Designing a nanobody against an HTH tetR-type domain-containing protein

Target, an HTH tetR-type domain-containing protein: MTLLNVAEPKPTRKGQASNAEVFRSAARLMVKKGYGGTSISDIAQAVGMTKAGLYHHIAGKQDLLFQILQHAHDEMERLVIEPAKQMGDPEHRLIEITRRHVRGILDGGLEFTLLYRERHHLDDAQQETIALRTRAYLALVGATLQELAMEGKLRDLDIQIGTIHLLKTISGIADWYPMFSEINEDHLVEQTVNFGLSAVLKR

Starting nanobody, numbered sequentially along the chain: EVQLVESGGGQVETGGSLRLSCQASGSISSIDLMAWFRQRPGKEREFVATINLQTGRTTYGSSVKGRFTISRDNAKSTVYLQMNSLKPEDTAVYYCYAYLLYGSSWGQGTQVTVSS

Here is the predicted structure of the unmutated complex.
Amino acid sequence: MTLLNVAEPKPTRKGQASNAEVFRSAARLMVKKGYGGTSISDIAQAVGMTKAGLYHHIAGKQDLLFQILQHAHDEMERLVIEPAKQMGDPEHRLIEITRRHVRGILDGGLEFTLLYRERHHLDDAQQETIALRTRAYLALVGATLQELAMEGKLRDLDIQIGTIHLLKTISGIADWYPMFSEINEDHLVEQTVNFGLSAVLKR
Amino acid sequence: EVQLVESGGGQVETGGSLRLSCQASGSISSIDLMAWFRQRPGKEREFVATINLQTGRTTYGSSVKGRFTISRDNAKSTVYLQMNSLKPEDTAVYYCYAYLLYGSSWGQGTQVTVSS
Repeated sequence: MTLLNVAEPKPTRKGQASNAEVFRSAARLMVKKGYGGTSISDIAQAVGMTKAGLYHHIAGKQDLLFQILQHAHDEMERLVIEPAKQMGDPEHRLIEITRRHVRGILDGGLEFTLLYRERHHLDDAQQETIALRTRAYLALVGATLQELAMEGKLRDLDIQIGTIHLLKTISGIADWYPMFSEINEDHLVEQTVNFGLSAVLKR
Repeated sequence: EVQLVESGGGQVETGGSLRLSCQASGSISSIDLMAWFRQRPGKEREFVATINLQTGRTTYGSSVKGRFTISRDNAKSTVYLQMNSLKPEDTAVYYCYAYLLYGSSWGQGTQVTVSS
């Protein structure tokens, strides 16, 4: 069973699938079958289009992967990063980063950031673009941990390594959660917050 | 890859004011947080103030809160520490610190001496 249950989107009566619906359907398919295992024909069929119709939305499979990753990062900024920047208390900010990131994986399209593992299919400029966006998020979390350290609230840990572990723990939910569908979503969010904060804060 | 240079230290009487500057150079776009620390005679280096450059939030050590203010200029290359109502206990070498995701950098320090 793949990381995510891929459901066929239902096109609207006007204009069939939107760009967002095309990208989401293709992303689900790529997660399920991998980049190399997903053909343009597979994607067109999943979104209810001809191949010619699909090419009005994308320039090709490589371009599609790049657009999926860009969209996932746009949603990360909207759902997690921008709200976190408004929070002054670093402990509260870390709680909200974690909560919003997990919720975004469950129902906000952030699960598709896992396709970062396919980035070697992108050209060098595309890879650099995605890497800069990933670094920006890592930097926000790392600076939050550094603030906690300066306040005497952080465990004795390497902040760079701690940041990477925390974010991999959160993002990895997209990889395993579909295999355990009986786990309540609100409970998963609370447990992930508790796990992540306990890993980095003194208690 | 980030170099920090402090300035503005010196001697001042109790109750006086002093403004420290820290100018950053090198890979300054990579700096996520800047801070001031100090080392008082015979003591360990201690936290004074920080500014998170991504959020604009500032935090202060309890012994300086209300008397010291950290700020930055709009060019993002310089941070300041405004020190008011200085006490002899504030006598220390003040260090600028920059946090980067993949490292950190310290300045050489500037001496502040507060006389009775």

All structures and outcomes here come from comparing computed models, not from measurement.

1. Binder Arg57 rests against target Gly88, and binder Leu101 against target Leu138 and Ala139. Does changing Arg57 to Ile and Leu101 to His bring about stronger binding than the starting design's? Prediction: No, binding weakens greatly. No reliable bound arrangement emerges. Polar histidine may suit that nonpolar patch poorly, but either change could be responsible. The starting sequence remains the working design.

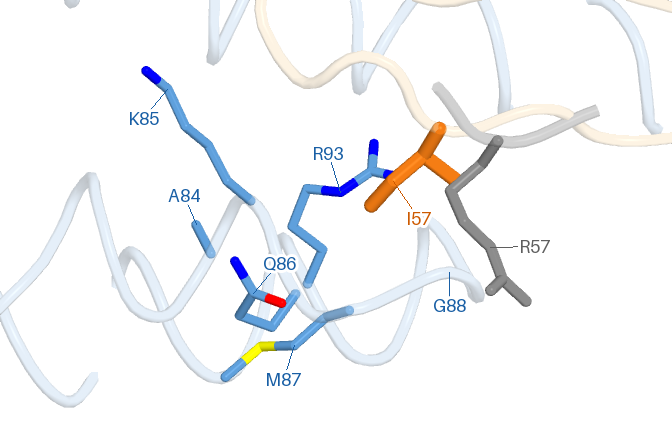
Binder Arg57 to Ile near target Lys85, Gly88 and Arg93, with the old side chain gray, the new one orange and target residues blue. Only one of the repeated predictions is pictured each time, with dashes for its possible hydrogen bonds; the text goes by what most predictions agree on, which may be fewer bonds.

2. Binder Tyr99 lies on target Gly142, Ala143, Gln146 and Ile159, and binder Leu101 on target Leu138 and Ala139. Does Tyr99 to Trp with Leu101 to Phe do anything to binding? Prediction: Yes, it strengthens it. Trp99 keeps the tyrosine's contacts and hydrogen-bonds to target Gln146, while Phe101 additionally reaches target Gly142, Gln160 and Thr163. The larger rings probably fill space over the target helix's small residues. Both changes enter the working design.

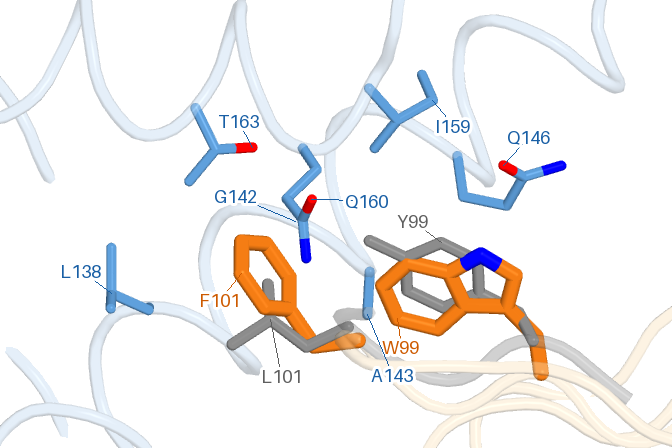
Binder Tyr99 to Trp and Leu101 to Phe, with target Leu138, Gly142, Gln146 and Thr163.

3. Binder Thr50 touches target Met150, and binder Trp99 covers the target patch around Gly142 and Gln146. Would Thr50 to Ile with Trp99 to Leu make a stronger or a weaker candidate? Prediction: Much weaker, it seems. The nanobody cannot be placed with confidence. Leucine lacks tryptophan's broad face and hydrogen-bond donor, a plausible cause, though the change at 50 may contribute.

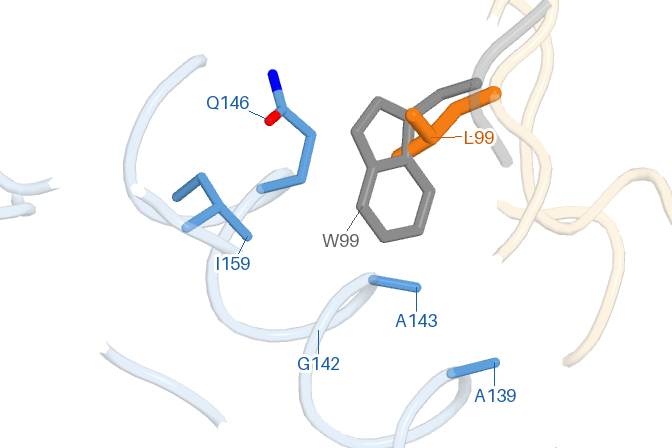
Binder Trp99 to Leu, overlaid on the earlier pose, with target Gly142, Ala143 and Gln146.

4. Binder Leu33, in CDR1, sits against target Ala143, Gln146 and Glu147. With Leu33 to Phe, in which direction does binding move, if any? Prediction: Sharply downward. The model finds no convincing complex, perhaps because a rigid ring is too bulky this close to the target helix.

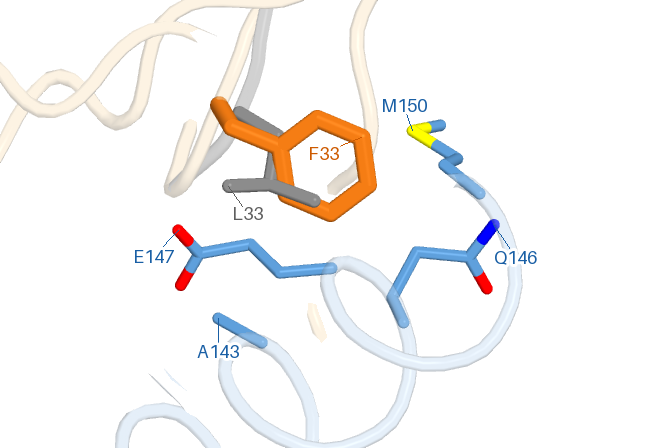
Binder Leu33 to Phe, overlaid on the earlier pose, with target Ala143, Gln146 and Glu147.

5. Binder Arg57 hydrogen-bonds to the backbone of target Gly88, and binder Phe101 spans target Leu138, Ala139, Gly142, Gln160 and Thr163. Does Arg57 to Asp with Phe101 to Trp bring about stronger binding? Prediction: No, binding weakens greatly. The binding geometry becomes uncertain. Aspartate cannot donate arginine's hydrogen bond and tryptophan may overfill its site, but the two effects are not separated.

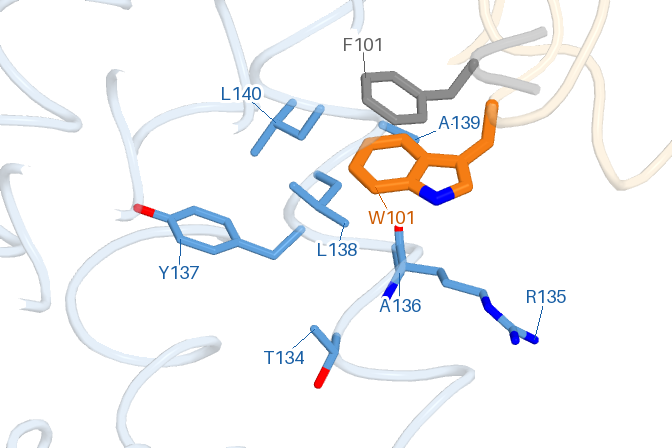
Binder Phe101 to Trp, overlaid on the earlier pose, with target Arg135, Leu138 and Ala139.

6. Binder Leu33 and Trp99 both contact target Ala143 and Gln146. Does Leu33 to Ile with Trp99 to Tyr affect binding at all? Prediction: Yes, it weakens it. Ile33 trades target Glu147 for Met150, while Tyr99 loses target Ile159 and the hydrogen bond to Gln146. The smaller ring may explain the decline, although isoleucine's different branching could also matter.

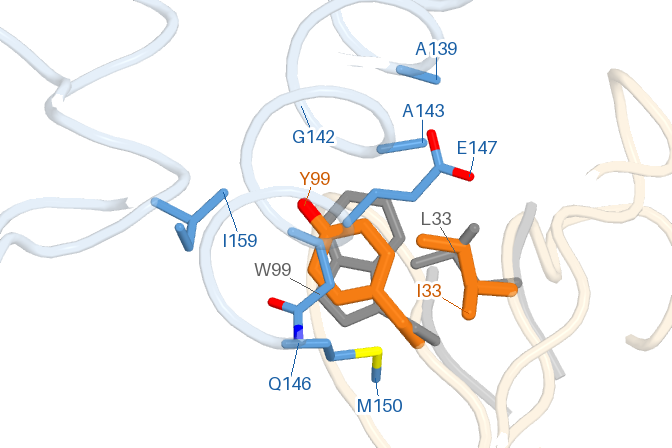
Binder Trp99 to Tyr and Leu33 to Ile, with target Ala143, Gln146, Met150 and Ile159.

7. Binder Ala35 only grazes target Met150. Would Ala35 to Arg make a stronger or a weaker candidate? Prediction: Far weaker, it seems. There is no dependable complex to inspect, but a long, charged side chain probably crowds the largely nonpolar binder surface that receives the methionine.

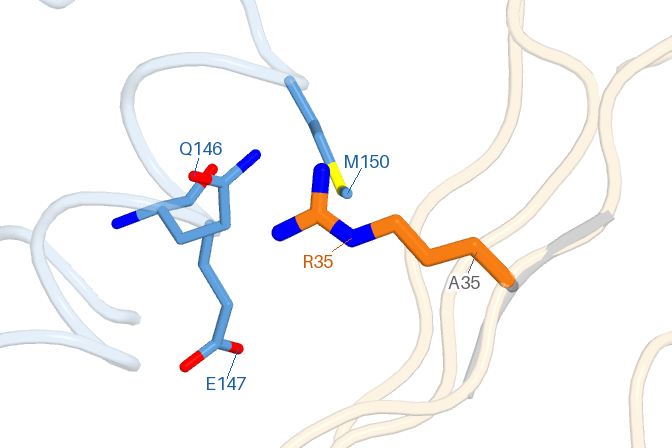
Binder Ala35 to Arg, overlaid on the earlier pose, with target Gln146, Glu147 and Met150.

8. Binder Leu33 meets target Ala143, Gln146 and Glu147, and binder Thr59 meets target Glu151. Which way, if any, does binding go with Leu33 to Arg and Thr59 to Asn? Prediction: Steeply downward. The nanobody has no well-defined placement. Despite the nearby glutamate, arginine may fit badly in a space suited to leucine, though Asn59 could share the blame.

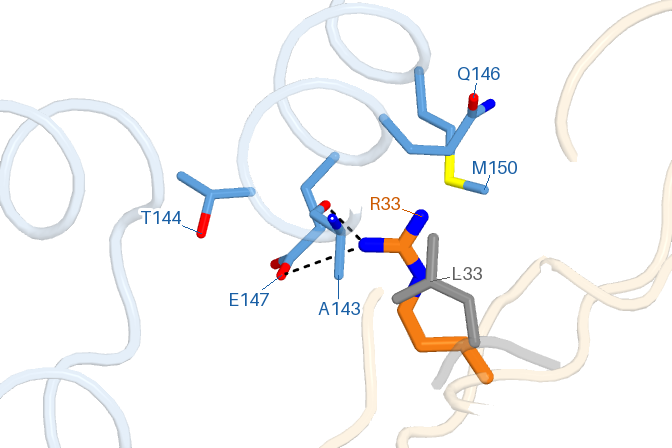
Binder Leu33 to Arg, with target Ala143, Gln146 and Glu147.

9. Binder Phe101 links target Leu138, Ala139 and Gly142 with Gln160 and Thr163. Does Phe101 to Val bring about stronger binding than the working design's? Prediction: No, binding weakens. Val101 touches only target Arg135, Leu138 and Ala139, and binder Trp99 loses its hydrogen bond. Valine seems too short to span the site, and a new salt bridge from binder Asp32 to target Arg135 does not compensate.

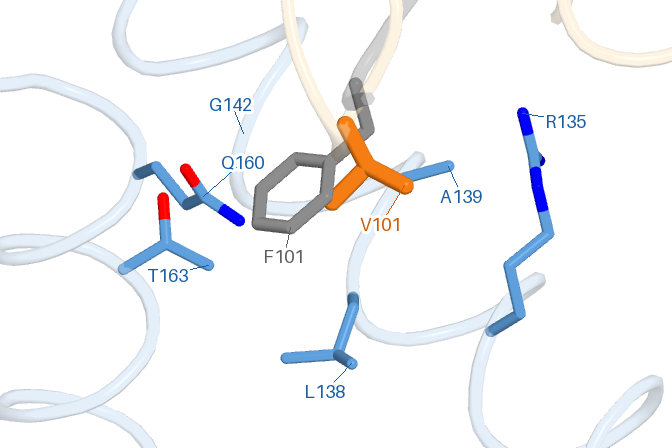
Binder Phe101 to Val, with target Arg135, Leu138, Gln160 and Thr163.

10. Binder Asn52 hydrogen-bonds to target Glu147, and binder Tyr102 leans on target Arg135. Does Asn52 to Thr with Tyr102 to Arg do anything to binding? Prediction: Yes, it weakens it greatly. Thr52 keeps the hydrogen bond, Arg102 leaves target Arg135 and just brushes Gln160, and binder Leu33 loses target Ala143. The arginines may repel each other, but these modest shifts do not explain so large a drop.

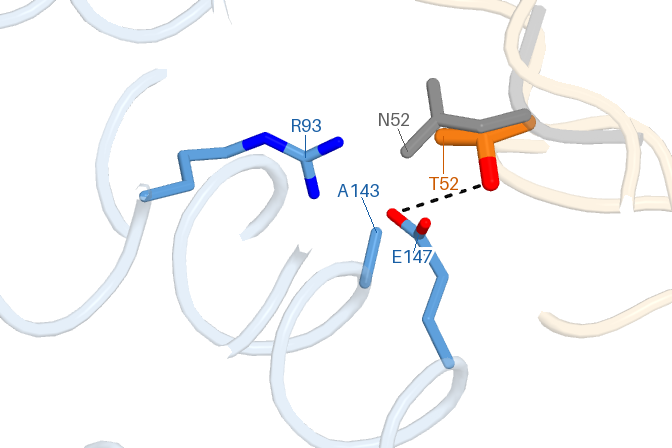
Binder Asn52 to Thr, with target Arg93, Ala143 and Glu147.

11. Binder Asp32 lightly touches target Ala139 and Ala143, while binder Gly56 has no consistent target contact. Would Asp32 to Ala with Gly56 to Asp make a stronger or a weaker candidate? Prediction: Stronger, it seems. Neither new residue adds contacts. Binder Phe101 trades target Gly142 for Ile164, and binder Leu33 loses target Ala143 and Glu147, so the contacts offer no clear explanation. Removing a charge beside the target's alanines may help. Both changes join the working design.

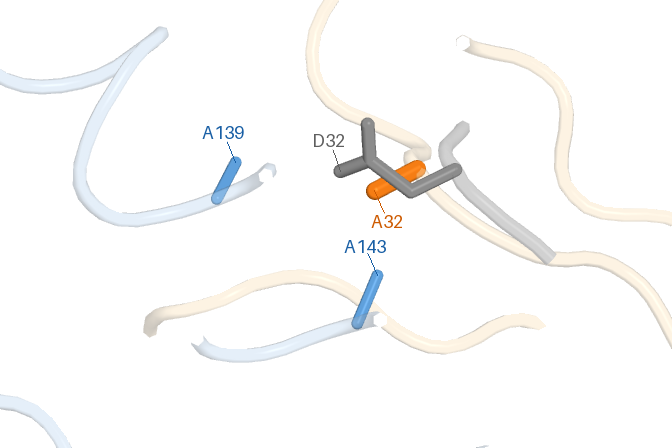
Binder Asp32 to Ala, with target Ala139 and Ala143.

12. Binder Ala32 skims target Ala139 and Ala143, and binder Asn52 hydrogen-bonds to target Glu147. In which direction, if any, do Ala32 to Phe and Asn52 to Tyr move binding? Prediction: Far downward. No trustworthy complex results. Either ring could be too large for its place against the target helix.

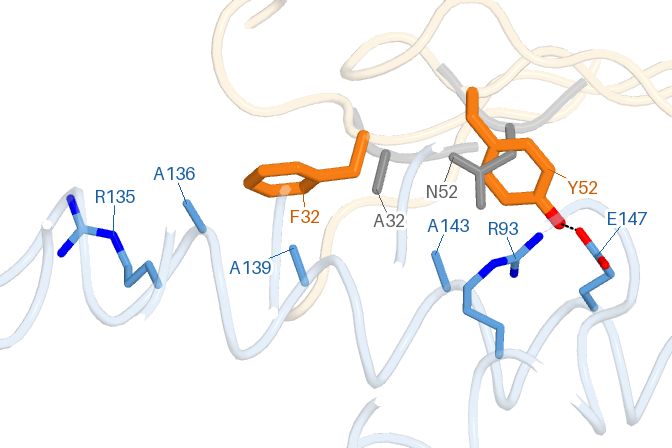
Binder Asn52 to Tyr and Ala32 to Phe, with target Ala139, Ala143 and Glu147.

13. Binder Gln54, in CDR2, lies against target Leu140. Does Gln54 to Leu bring about stronger binding? Prediction: Yes, stronger binding results. Leu54 keeps that contact and adds target Ala139. A nonpolar side chain probably suits this patch better than an amide, which gives up favorable interactions with water when buried. The working design takes on Leu54.

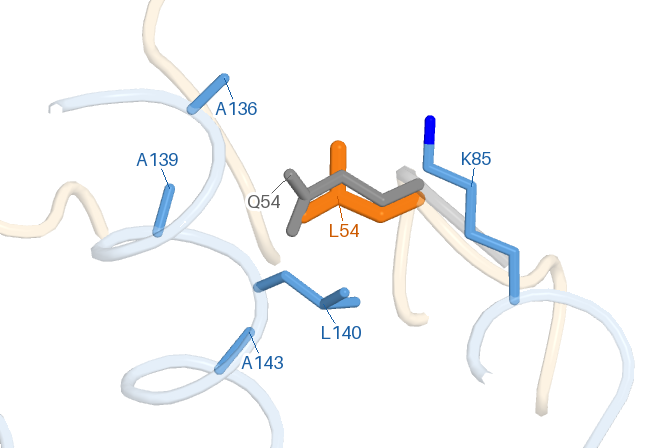
Binder Gln54 to Leu, with target Ala139 and Leu140.

14. Binder Ala32 is only just in reach of target Ala139 and Ala143. Does Ala32 to Val do anything to binding? Prediction: Yes, it weakens it. Val32 settles onto target Ala139, but binder Leu54 loses that same residue and binder Phe101 loses target Ile164. Extra bulk here appears to displace more useful contacts.

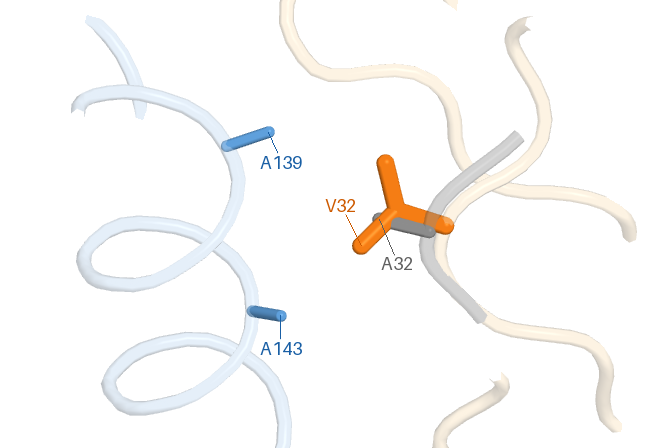
Binder Ala32 to Val, with target Ala139 and Ala143.

15. Binder Thr55 touches target Lys85 and hydrogen-bonds to Arg93, while binder Tyr102 rests on target Arg135. Would Thr55 to Ile with Tyr102 to Leu make a stronger or a weaker candidate? Prediction: Neither; it seems about equivalent. Ile55 keeps both neighbors without the hydrogen bond, and Leu102 merely brushes target Gln160. A new hydrogen bond from binder Tyr97 to target Gln146 may offset the losses. Neither change is kept.

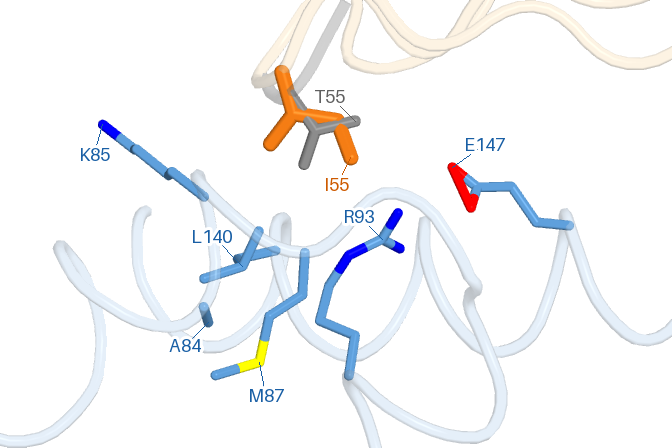
Binder Thr55 to Ile, with target Lys85, Arg93 and Leu140.

16. Binder Thr55 contacts target Lys85 and Arg93, whereas binder Ser104 has no regular partner on the target. Which way, if any, does binding go with Thr55 to Ile and Ser104 to Gln? Prediction: No clear shift either way. Ile55 retains only target Lys85, and Gln104 stays unengaged, suggesting that the hydrogen bond to target Arg93 is dispensable. The working design is unchanged.

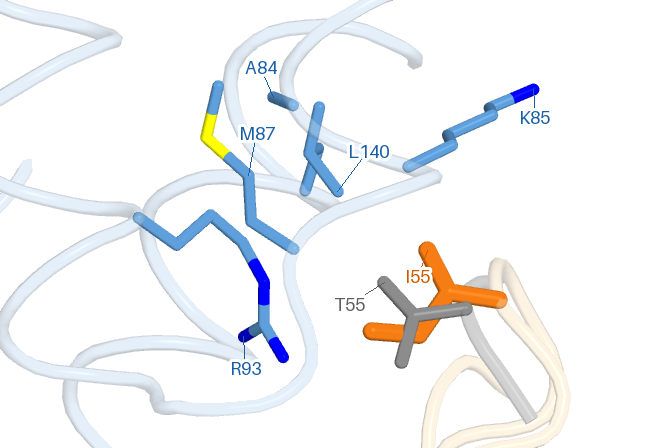
Binder Thr55 to Ile, with target Ala84, Lys85 and Arg93.

17. Binder Tyr102 lies along target Arg135, and binder Ser104 makes no lasting contact. Does Tyr102 to Leu with Ser104 to Gln bring about stronger binding? Prediction: No; binding roughly matches the working design's. Leu102 only grazes target Gln160. Binder Tyr97 again gains a hydrogen bond to target Gln146, while binder Phe101 loses target Ala139. Gains and losses may cancel, and neither change is adopted.

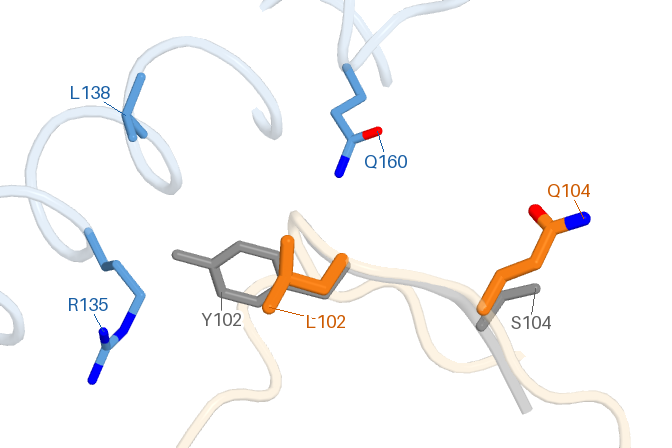
Binder Tyr102 to Leu and Ser104 to Gln, with target Arg135, Leu138 and Gln160.

18. Binder Ala32 faintly contacts target Ala139 and Ala143, and binder Leu33 sits on target Ala143 and Gln146. Does Ala32 to Pro with Leu33 to Arg affect binding at all? Prediction: Yes, it weakens it greatly. The model cannot settle on a bound arrangement. Proline may distort CDR1, and arginine may again be a poor substitute for leucine. Both changes are dropped.

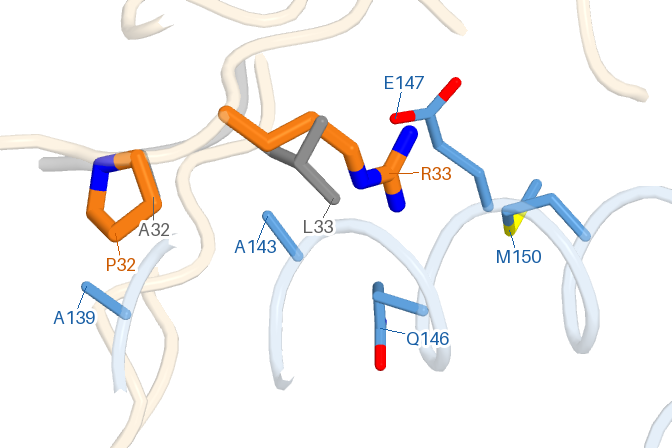
Binder Leu33 to Arg and Ala32 to Pro, with target Ala139, Ala143 and Gln146.

The best overall is design 13, which carries Asp32 to Ala, Gln54 to Leu, Gly56 to Asp, Tyr99 to Trp and Leu101 to Phe. It is predicted to bind far better than the starting nanobody, through a confidently modelled interface.

Final sequence: EVQLVESGGGQVETGGSLRLSCQASGSISSIALMAWFRQRPGKEREFVATINLLTDRTTYGSSVKGRFTISRDNAKSTVYLQMNSLKPEDTAVYYCYAWLFYGSSWGQGTQVTVSS

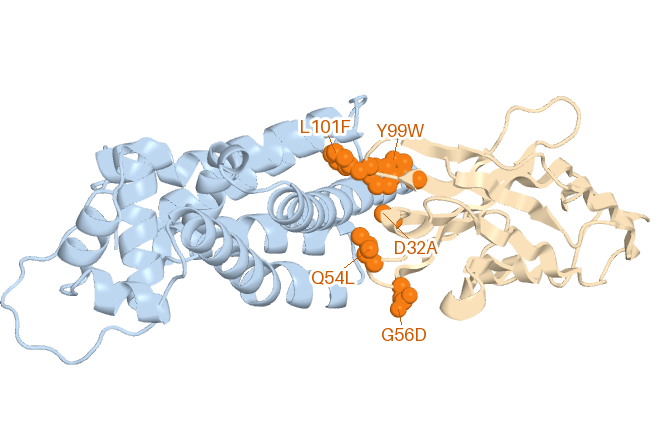
The whole final complex, with the target pale blue, the binder pale orange and side chains that differ from the start as orange spheres.

The predictions favor a binder that lays closely fitted nonpolar side chains along the target helix from Leu138 to Met150. In CDR3, they favor tryptophan at 99, over target Gly142, Ala143 and Gln146, together with phenylalanine at 101, reaching from target Leu138 to Thr163 and Ile164. Leucine suits binder positions 33 and 54, and small, neutral alanine fares best at 32. Binder Phe37, Phe47, Thr50 and Tyr97 surround target Met150, while binder Asn52 hydrogen-bonds to target Glu147 and binder Arg57 engages target Gly88 and Glu151. These look worth preserving, though none is tested alone.

The predictions disfavor added bulk at binder position 32, phenylalanine at 33, arginine at 35 and a short side chain such as valine at 101. Designs with arginine at 33 or 102, leucine at 99, or histidine or tryptophan at 101 also fare badly, but always alongside another change. Isoleucine at 55, leucine at 102 and glutamine at 104 are tolerated, with no predicted gain.